Client: A lysine on a loop stands out at the site I want to cover. The target is a bacterial lipoyl-binding domain-containing protein, with this sequence: MFVDVTVPQFAEGATRIKLNRWLCAVGDQVAEAQEIAEATTDKIAVSIEAPAAGRLAEILIEPGEAVSVGQAIGRIETT

My starting design is an 85-residue minibinder: SNREKLIEALIEESKRLSIGLFRNIQFLKRAGEDDLQKEAQGYMNELVKGAEKIDEGYDEMLELVDSLKKKLAELEKIVEEIKAR

Predicted complex (target, then binder):
């Protein structure tokens, strides 16, 4: 079973969001709420948490790419 | 430039602070602490709004200082004229 990792709405009207980096790699085991990616605007940054425990199966968005709130950036294979 | 260095430092602090705030907001949401989560979200919203104004606020202060320097020079001229009476 797969669960999408999505960009959270960290503030009202957040725009010009970019994926800054991944904190883990495809194949890594992750825990629920583990910080696994970082998103930025030009002046703020947030960590994106794993929505469930499992294995990071897929990266959909590479560092430096623009993203939107709610956009899937990766997938976790749950057990 | 000195301006660029100060602004970059403030942006770096904003990024550190936003990471910390959002980490705690997410924990409070999971913990069901609705009042505390809303309070922390308020801090985050203030930070985001304030950060949008970093460049503008610096430029506004520079313009104000320049304007007031001219006004002070004019005032000082008037005062010297009054003293000479």
């Amino acid at each position: 079973m797969f669960v999408d990792v999505t960009v959270p709405q960290f503030a009202e009207g957040a725009t010009r969001i970019k994926l800054n980096r991944w904190l883990c790699a495809v194949g890594d085991q992750v825990a629920e709420a583990q910080e696994i990616a970082e998103a930025t605007t030009d002046k703020i940054a947030v960590s994106i948490e794993a929505p469930a425990a499992g294995r990071l199966a897929e990266i959909l968005i590479e560092p430096g790419e623009a993203v939107s709130v709610g956009q899937a950036i990766g997938r976790i294979e749950t057990t | 430039s000195n301006r660029e260095k100060l602004i970059e430092a403030l942006i770096e602090e904003s990024k550190r602070l936003s990471i910390g705030l959002f980490r705690n907001i997410q924990f409070l949401k999971r913990a069901g602490e609705d009042d505390l989560q809303k309070e922390a979200q308020g801090y985050m919203n203030e930070l985001v709004k304030g950060a949008e104004k970093i460049d503008e606020g610096y430029d506004e202060m520079l313009e104000l200082v320049d304007s007031l320097k001219k006004k002070l020079a004019e005032l000082e001229k008037i005062v010297e004229e009054i003293k000479a009476r």

How do the two fit together?

Consultant: The structures and outcomes I describe are computed predictions, plausible but not confirmed by any measurement. That lysine is the target's Lys43, and the binder surrounds it with Ile11 and Lys15 from helix 1 and Ala51 and Ile54 from helix 2. Helix 1 continues along the target strand holding Ala45 and Val46, toward the target's Glu35 and Glu49. Both helices also touch the target's Phe10, on another loop.

Client: What does R30K do, on helix 1?

Consultant: It reduces predicted binding. The binder's Arg30 forms a salt bridge with the target's Glu49 and rests against its Ala33. Lysine keeps the salt bridge but loses Ala33, which suggests that arginine's broad, flat tip offers useful packing as well as charge. The starting design remains the running best.

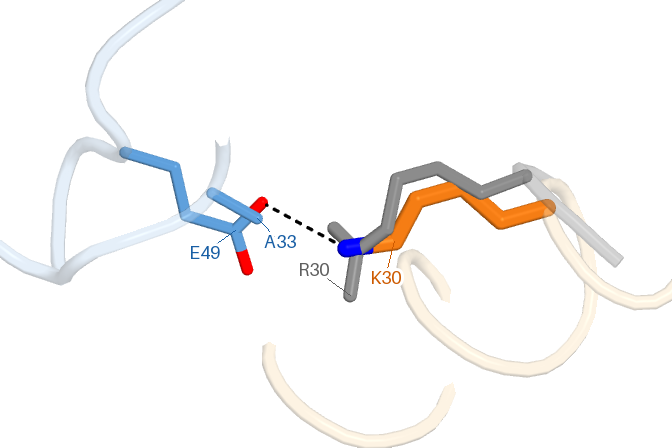
R30K is shown near the target's Ala33 and Glu49, with the old side chain gray, the new one orange and target residues blue. The close-ups each come from a single predicted structure, whose polar contacts are dashed; a bond that most other predictions lack is treated as absent in the text.

Client: What about S18I, in the middle of that helix?

Consultant: Predicted binding is greatly reduced. The binder's Ser18 lies against the target's Ile44 and hydrogen bonds to the backbone of its Ala45. With isoleucine, no reliable bound arrangement emerges. Isoleucine has no hydroxyl for that bond, and its branched bulk probably does not fit so near the strand.

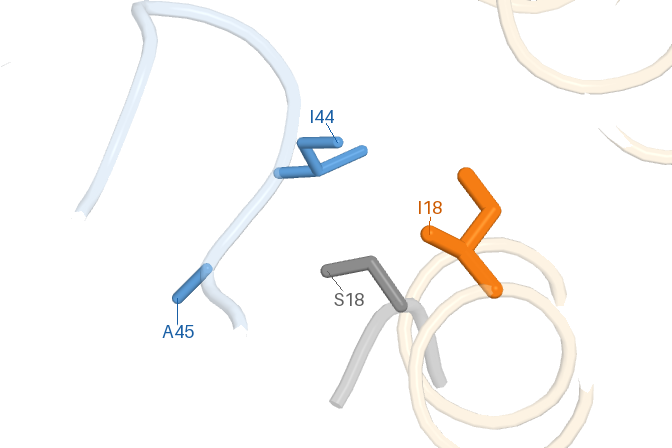
S18I is shown beside the target's Ile44 and Ala45.

Client: And Q26R, two turns further along?

Consultant: That change reduces predicted binding. The binder's Gln26 touches the target's Glu49 and hydrogen bonds to it. Arginine makes salt bridges to the target's Glu35 and Glu49 and bonds to the backbone of its Ser47, but the binder's Arg30 comes away from the target's Ala33. Perhaps another arginine crowds those already there. Extra contacts alone do not make a better design.

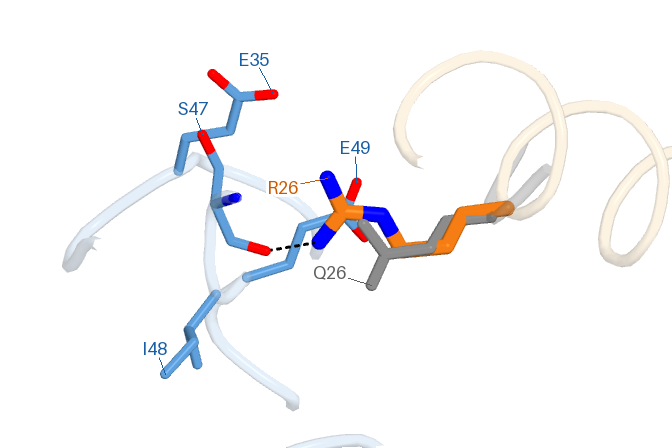
Q26R is shown with the target's Glu35, Ser47, Ile48 and Glu49.

Client: How does F22L fare?

Consultant: Predicted binding is reduced. The binder's Phe22, on helix 1, nestles against a hydrophobic patch formed by the target's Pro8, Phe10 and Val46. The leucine design cannot be placed on the target with confidence. Leucine is also hydrophobic, so the likely shortfall is the reach and flat face of the ring.

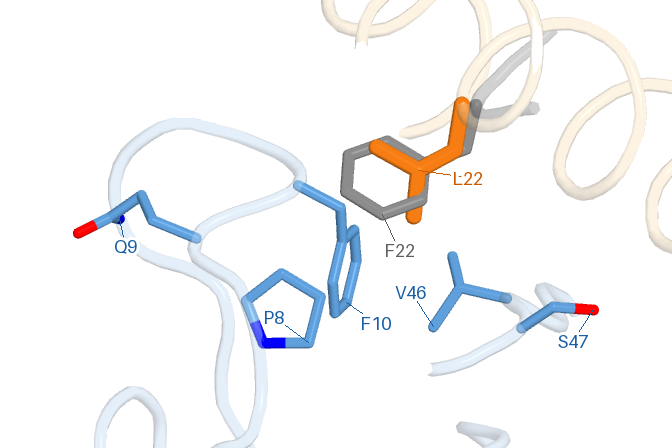
F22L is shown against the target's Pro8, Phe10 and Val46.

Client: And F22A at the same position?

Consultant: Here predicted binding is sharply reduced, and the binder's placement is again uncertain. A methyl group cannot span the target's Pro8, Phe10 and Val46 as the ring does. That alanine costs more than leucine fits the idea that this patch needs covering.

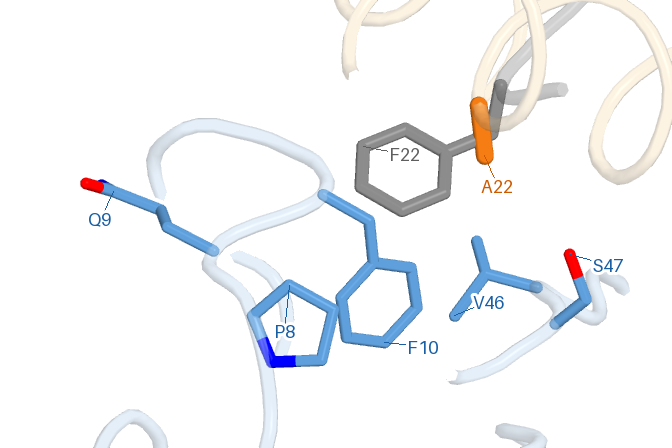
F22A is shown with the target's Pro8, Phe10 and Val46 nearby.

Client: What happens with A51V/D55S, on helix 2?

Consultant: The pair reduces predicted binding. The binder's Val51 touches the target's Lys43 as alanine does, while Ser55 gives up Asp55's marginal contact with it. The binder's Glu52 now meets that lysine, but its Ile11, Met44 and Val48 lose the target's Lys43, Phe10 and Ala11, respectively. The helices may sit differently, though neither change can be blamed alone.

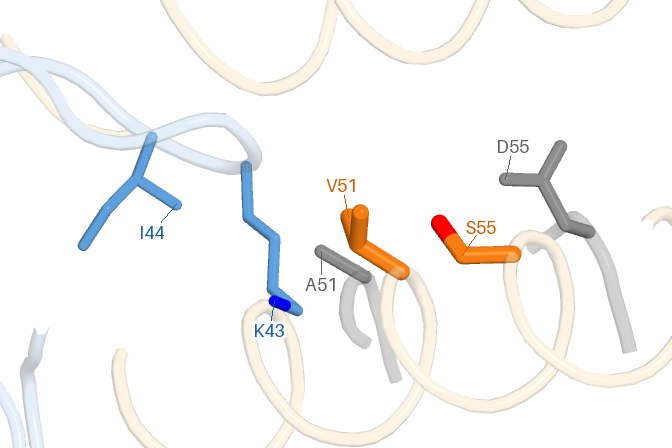
A51V/D55S is shown next to the target's Lys43 and Ile44.

Client: What does S18R give?

Consultant: A large reduction in predicted binding, with no dependable model of the complex. Serine reaches the backbone of the target's Ala45 from very close range. Arginine can donate hydrogen bonds too, but it is probably far too long for that space, so polarity alone seems insufficient.

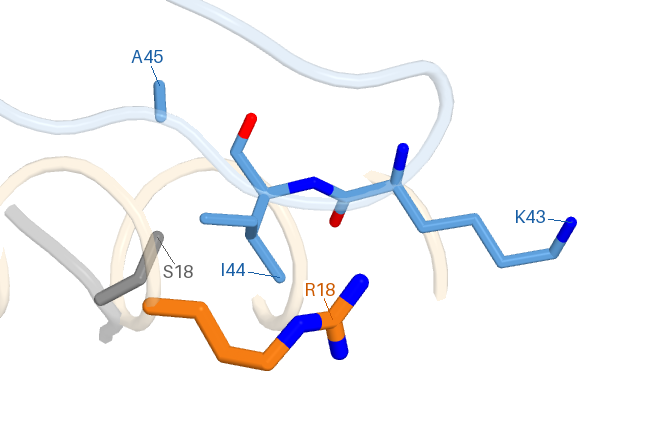
S18R is laid onto the earlier design's pose, beside the target's Lys43, Ile44 and Ala45.

Client: And S18E/A51Q, with a change on each of those helices?

Consultant: Predicted binding is again greatly reduced. The binder's small Ser18 and Ala51 lie against the target's Ile44 and Lys43, and with longer replacements the docking is too uncertain to read contacts from. The two effects cannot be separated, but the result agrees with a tight space at position 18. None of the changes so far is carried forward.

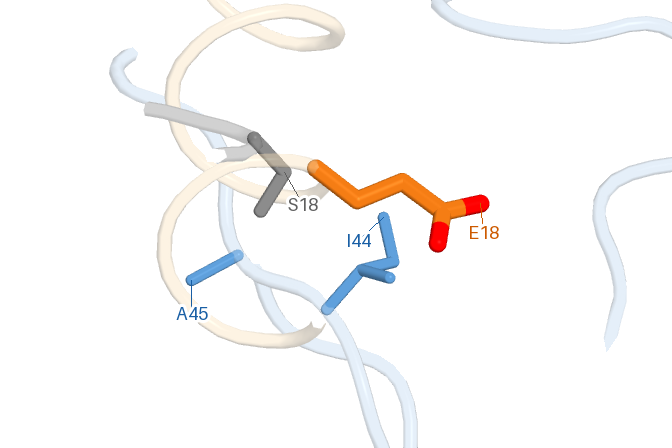
S18E is laid onto the earlier design's pose, near the target's Ile44 and Ala45.

Client: How about F22Y/M44F?

Consultant: Predicted binding is improved, and this design becomes the running best. The binder's Tyr22 keeps the ring contacts with the target's Pro8, Phe10 and Val46. On helix 2, Met44 touches only the target's Phe10, whereas Phe44 also reaches its Ile44 and Val46.

Elsewhere, the binder's Lys15 gains a hydrogen bond to the target's Thr40, and the binder's Arg23 settles against the target's Glu35, while the binder's Ser14, Gln26 and Gln41 lose their hydrogen bonds to the target. Fuller hydrophobic coverage plausibly outweighs those losses, but the credit belongs to the pair.

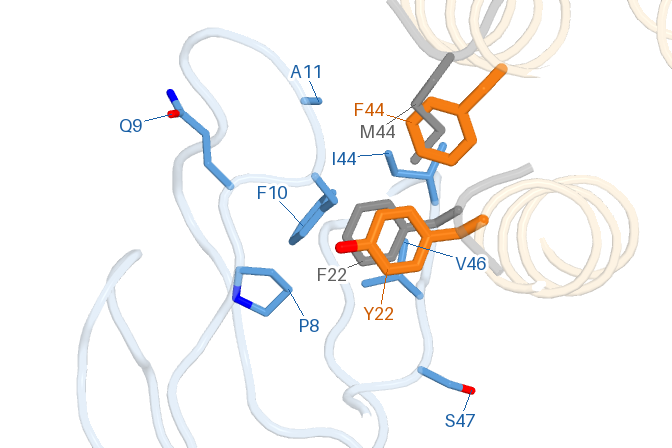
F22Y/M44F is shown with the target's Pro8, Phe10, Ile44 and Val46.

Client: From that design, what does Y22M do?

Consultant: It greatly reduces predicted binding. Tyrosine covers the target's Pro8, Phe10 and Val46, while the methionine design finds no convincing fit. As with leucine, a hydrophobic chain appears to be a poor substitute for a rigid aromatic ring. The binder keeps Tyr22.

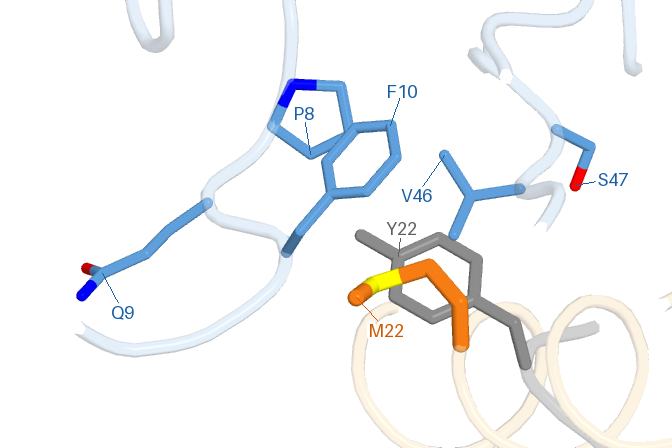
Y22M is shown facing the target's Pro8, Phe10 and Val46.

Client: And R23Q, next door?

Consultant: Predicted binding is strongly reduced. The binder's Arg23 lies against the target's Glu35 and forms a salt bridge with it. Glutamine still touches that glutamate and hydrogen bonds to it, and the binder's Ser14 regains its bond to the backbone of the target's Lys43. Since contact survives, the missing positive charge is the likely cause.

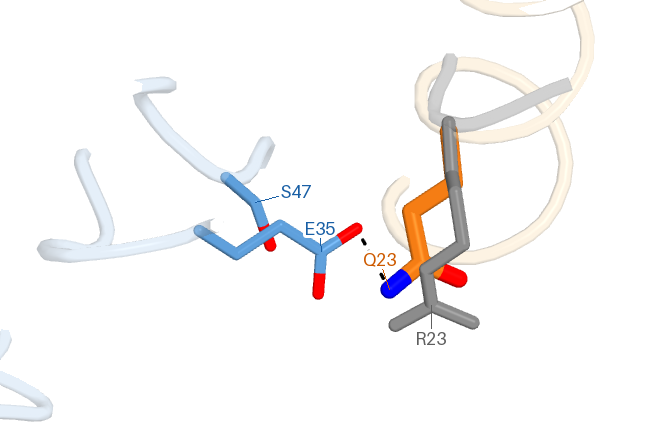
R23Q is shown beside the target's Glu35 and Ser47.

Client: What comes of R30N/A51F?

Consultant: Together they greatly reduce predicted binding. The binder's Asn30 only grazes the target's Ala33 and Glu49, with no salt bridge. The binder's Phe51 still contacts the target's Lys43, and the binder's Asp55 gains a salt bridge to it, but Ile11 and Ile54 of the binder lose touch with that lysine. Both ends of the interface are disturbed, so either change could be responsible.

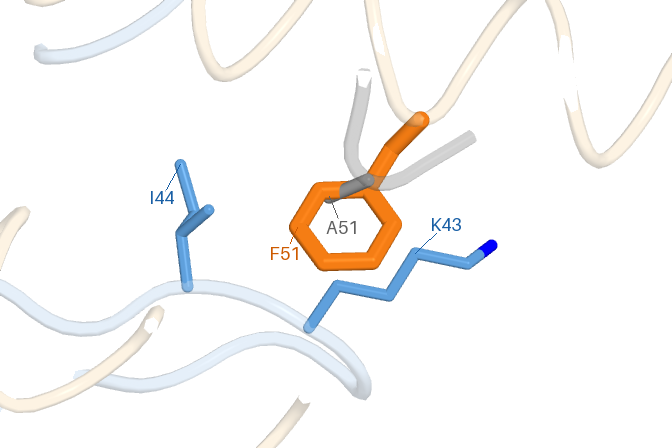
A51F is shown near the target's Lys43 and Ile44.

Client: What about I11V/I19G, both on helix 1?

Consultant: Predicted binding is reduced by a wide margin. The binder's Val11 still touches the target's Lys43. Gly19 keeps the backbone-to-backbone hydrogen bond with the target's Ala45, but loses isoleucine's packing against that residue and Val46. The binder's Lys15 also loses its bond to the target's Thr40, and new contacts from the binder's Ser14, Phe44 and Leu47 do not compensate. Glycine removes hydrophobic surface and tends to destabilize helices, making it the likelier culprit, although this design does not isolate it.

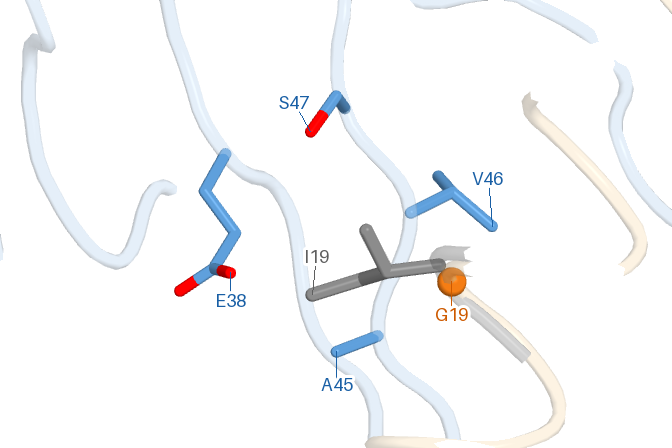
I19G is shown with the target's Glu38, Ala45, Val46 and Ser47.

Client: And E63A, on helix 3?

Consultant: Predicted binding is greatly improved. Neither glutamate nor alanine makes lasting contact with the target from here, so the contacts do not explain it. Alanine favors helices and might steady the binder's fold, but that is conjecture. The running best now carries F22Y/M44F/E63A.

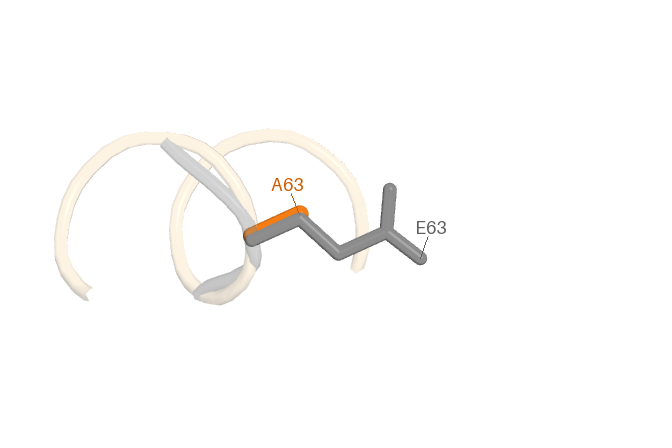
E63A is shown on the binder, with no target residue close enough to be drawn.

Client: How does Y22M behave in this background?

Consultant: Once more, predicted binding is greatly reduced. Without the ring against the target's Pro8, Phe10 and Val46, the complex has no trustworthy arrangement. Whatever the binder's Ala63 contributes, it does not appear to relax the need for an aromatic side chain here.

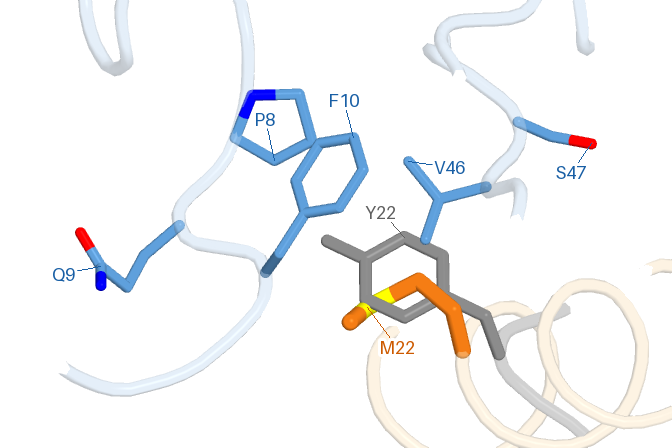
Y22M is shown alongside the target's Pro8, Phe10 and Val46.

Client: What does R30S do?

Consultant: It reduces predicted binding severely. Serine holds neither the target's Ala33 nor its Glu49, both of which arginine reaches. The binder's Val48 also loses the target's Ile44, although the binder's Ser14 recovers its bond to the target's Lys43 backbone. The milder loss with lysine, which keeps the salt bridge, suggests that length and charge both matter. The binder keeps Arg30.

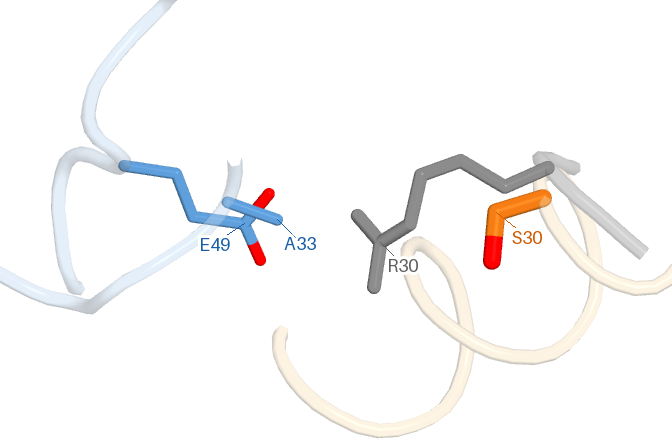
R30S is shown near the target's Ala33 and Glu49.

Client: And S14T, on helix 1?

Consultant: This improves predicted binding and joins the running best. The binder's Ser14 only brushes the target's Lys43, and threonine lightly brushes both that residue and the neighboring Ile44. Its extra methyl group may fill a little space, but such faint contacts do not establish a reason.

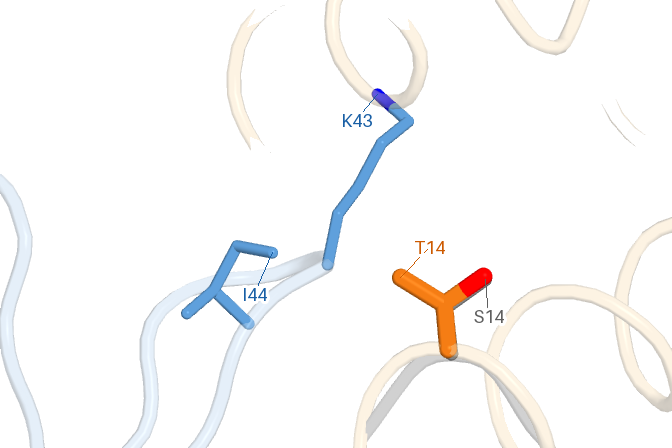
S14T is shown beside the target's Lys43 and Ile44.

Client: Which design comes out best overall?

Consultant: The one carrying S14T/F22Y/M44F/E63A. Its predicted binding is greatly improved over the start, and its interface is modelled with confidence. Its sequence is: SNREKLIEALIEETKRLSIGLYRNIQFLKRAGEDDLQKEAQGYFNELVKGAEKIDEGYDEMLALVDSLKKKLAELEKIVEEIKAR

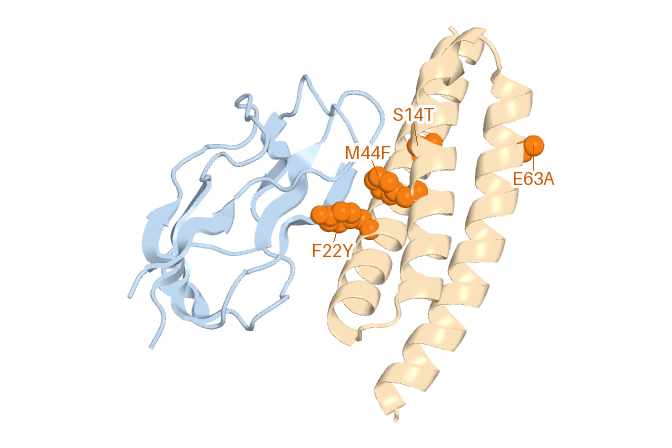
The whole final complex is shown with the target pale blue, the binder pale orange and the side chains that differ from the start as orange spheres.

Client: So what does this target want from a binder?

Consultant: The predictions favor aromatic cover over the target's Phe10 and Val46. That means a ring at binder position 22, best seen as tyrosine paired with phenylalanine at 44. Along the target's Ala45 strand, they favor a small hydrogen-bonding serine at binder position 18 and probably a substantial hydrophobic side chain, such as isoleucine, at 19. Arginines at binder positions 23 and 30 suit the target's Glu35 and Glu49.

Around the target's Lys43, the favored binder keeps Ile11, Lys15, Ala51 and Ile54 and adds Thr14. Alanine at binder position 63 is favored too, so positions away from the interface deserve attention.

In the binder, the predictions argue against bulk at 18, nonaromatic residues at 22, replacing either of those arginines, or adding another at 26. Glycine at 19 and larger residues at 51 also look unfavorable, though they appear only alongside other changes.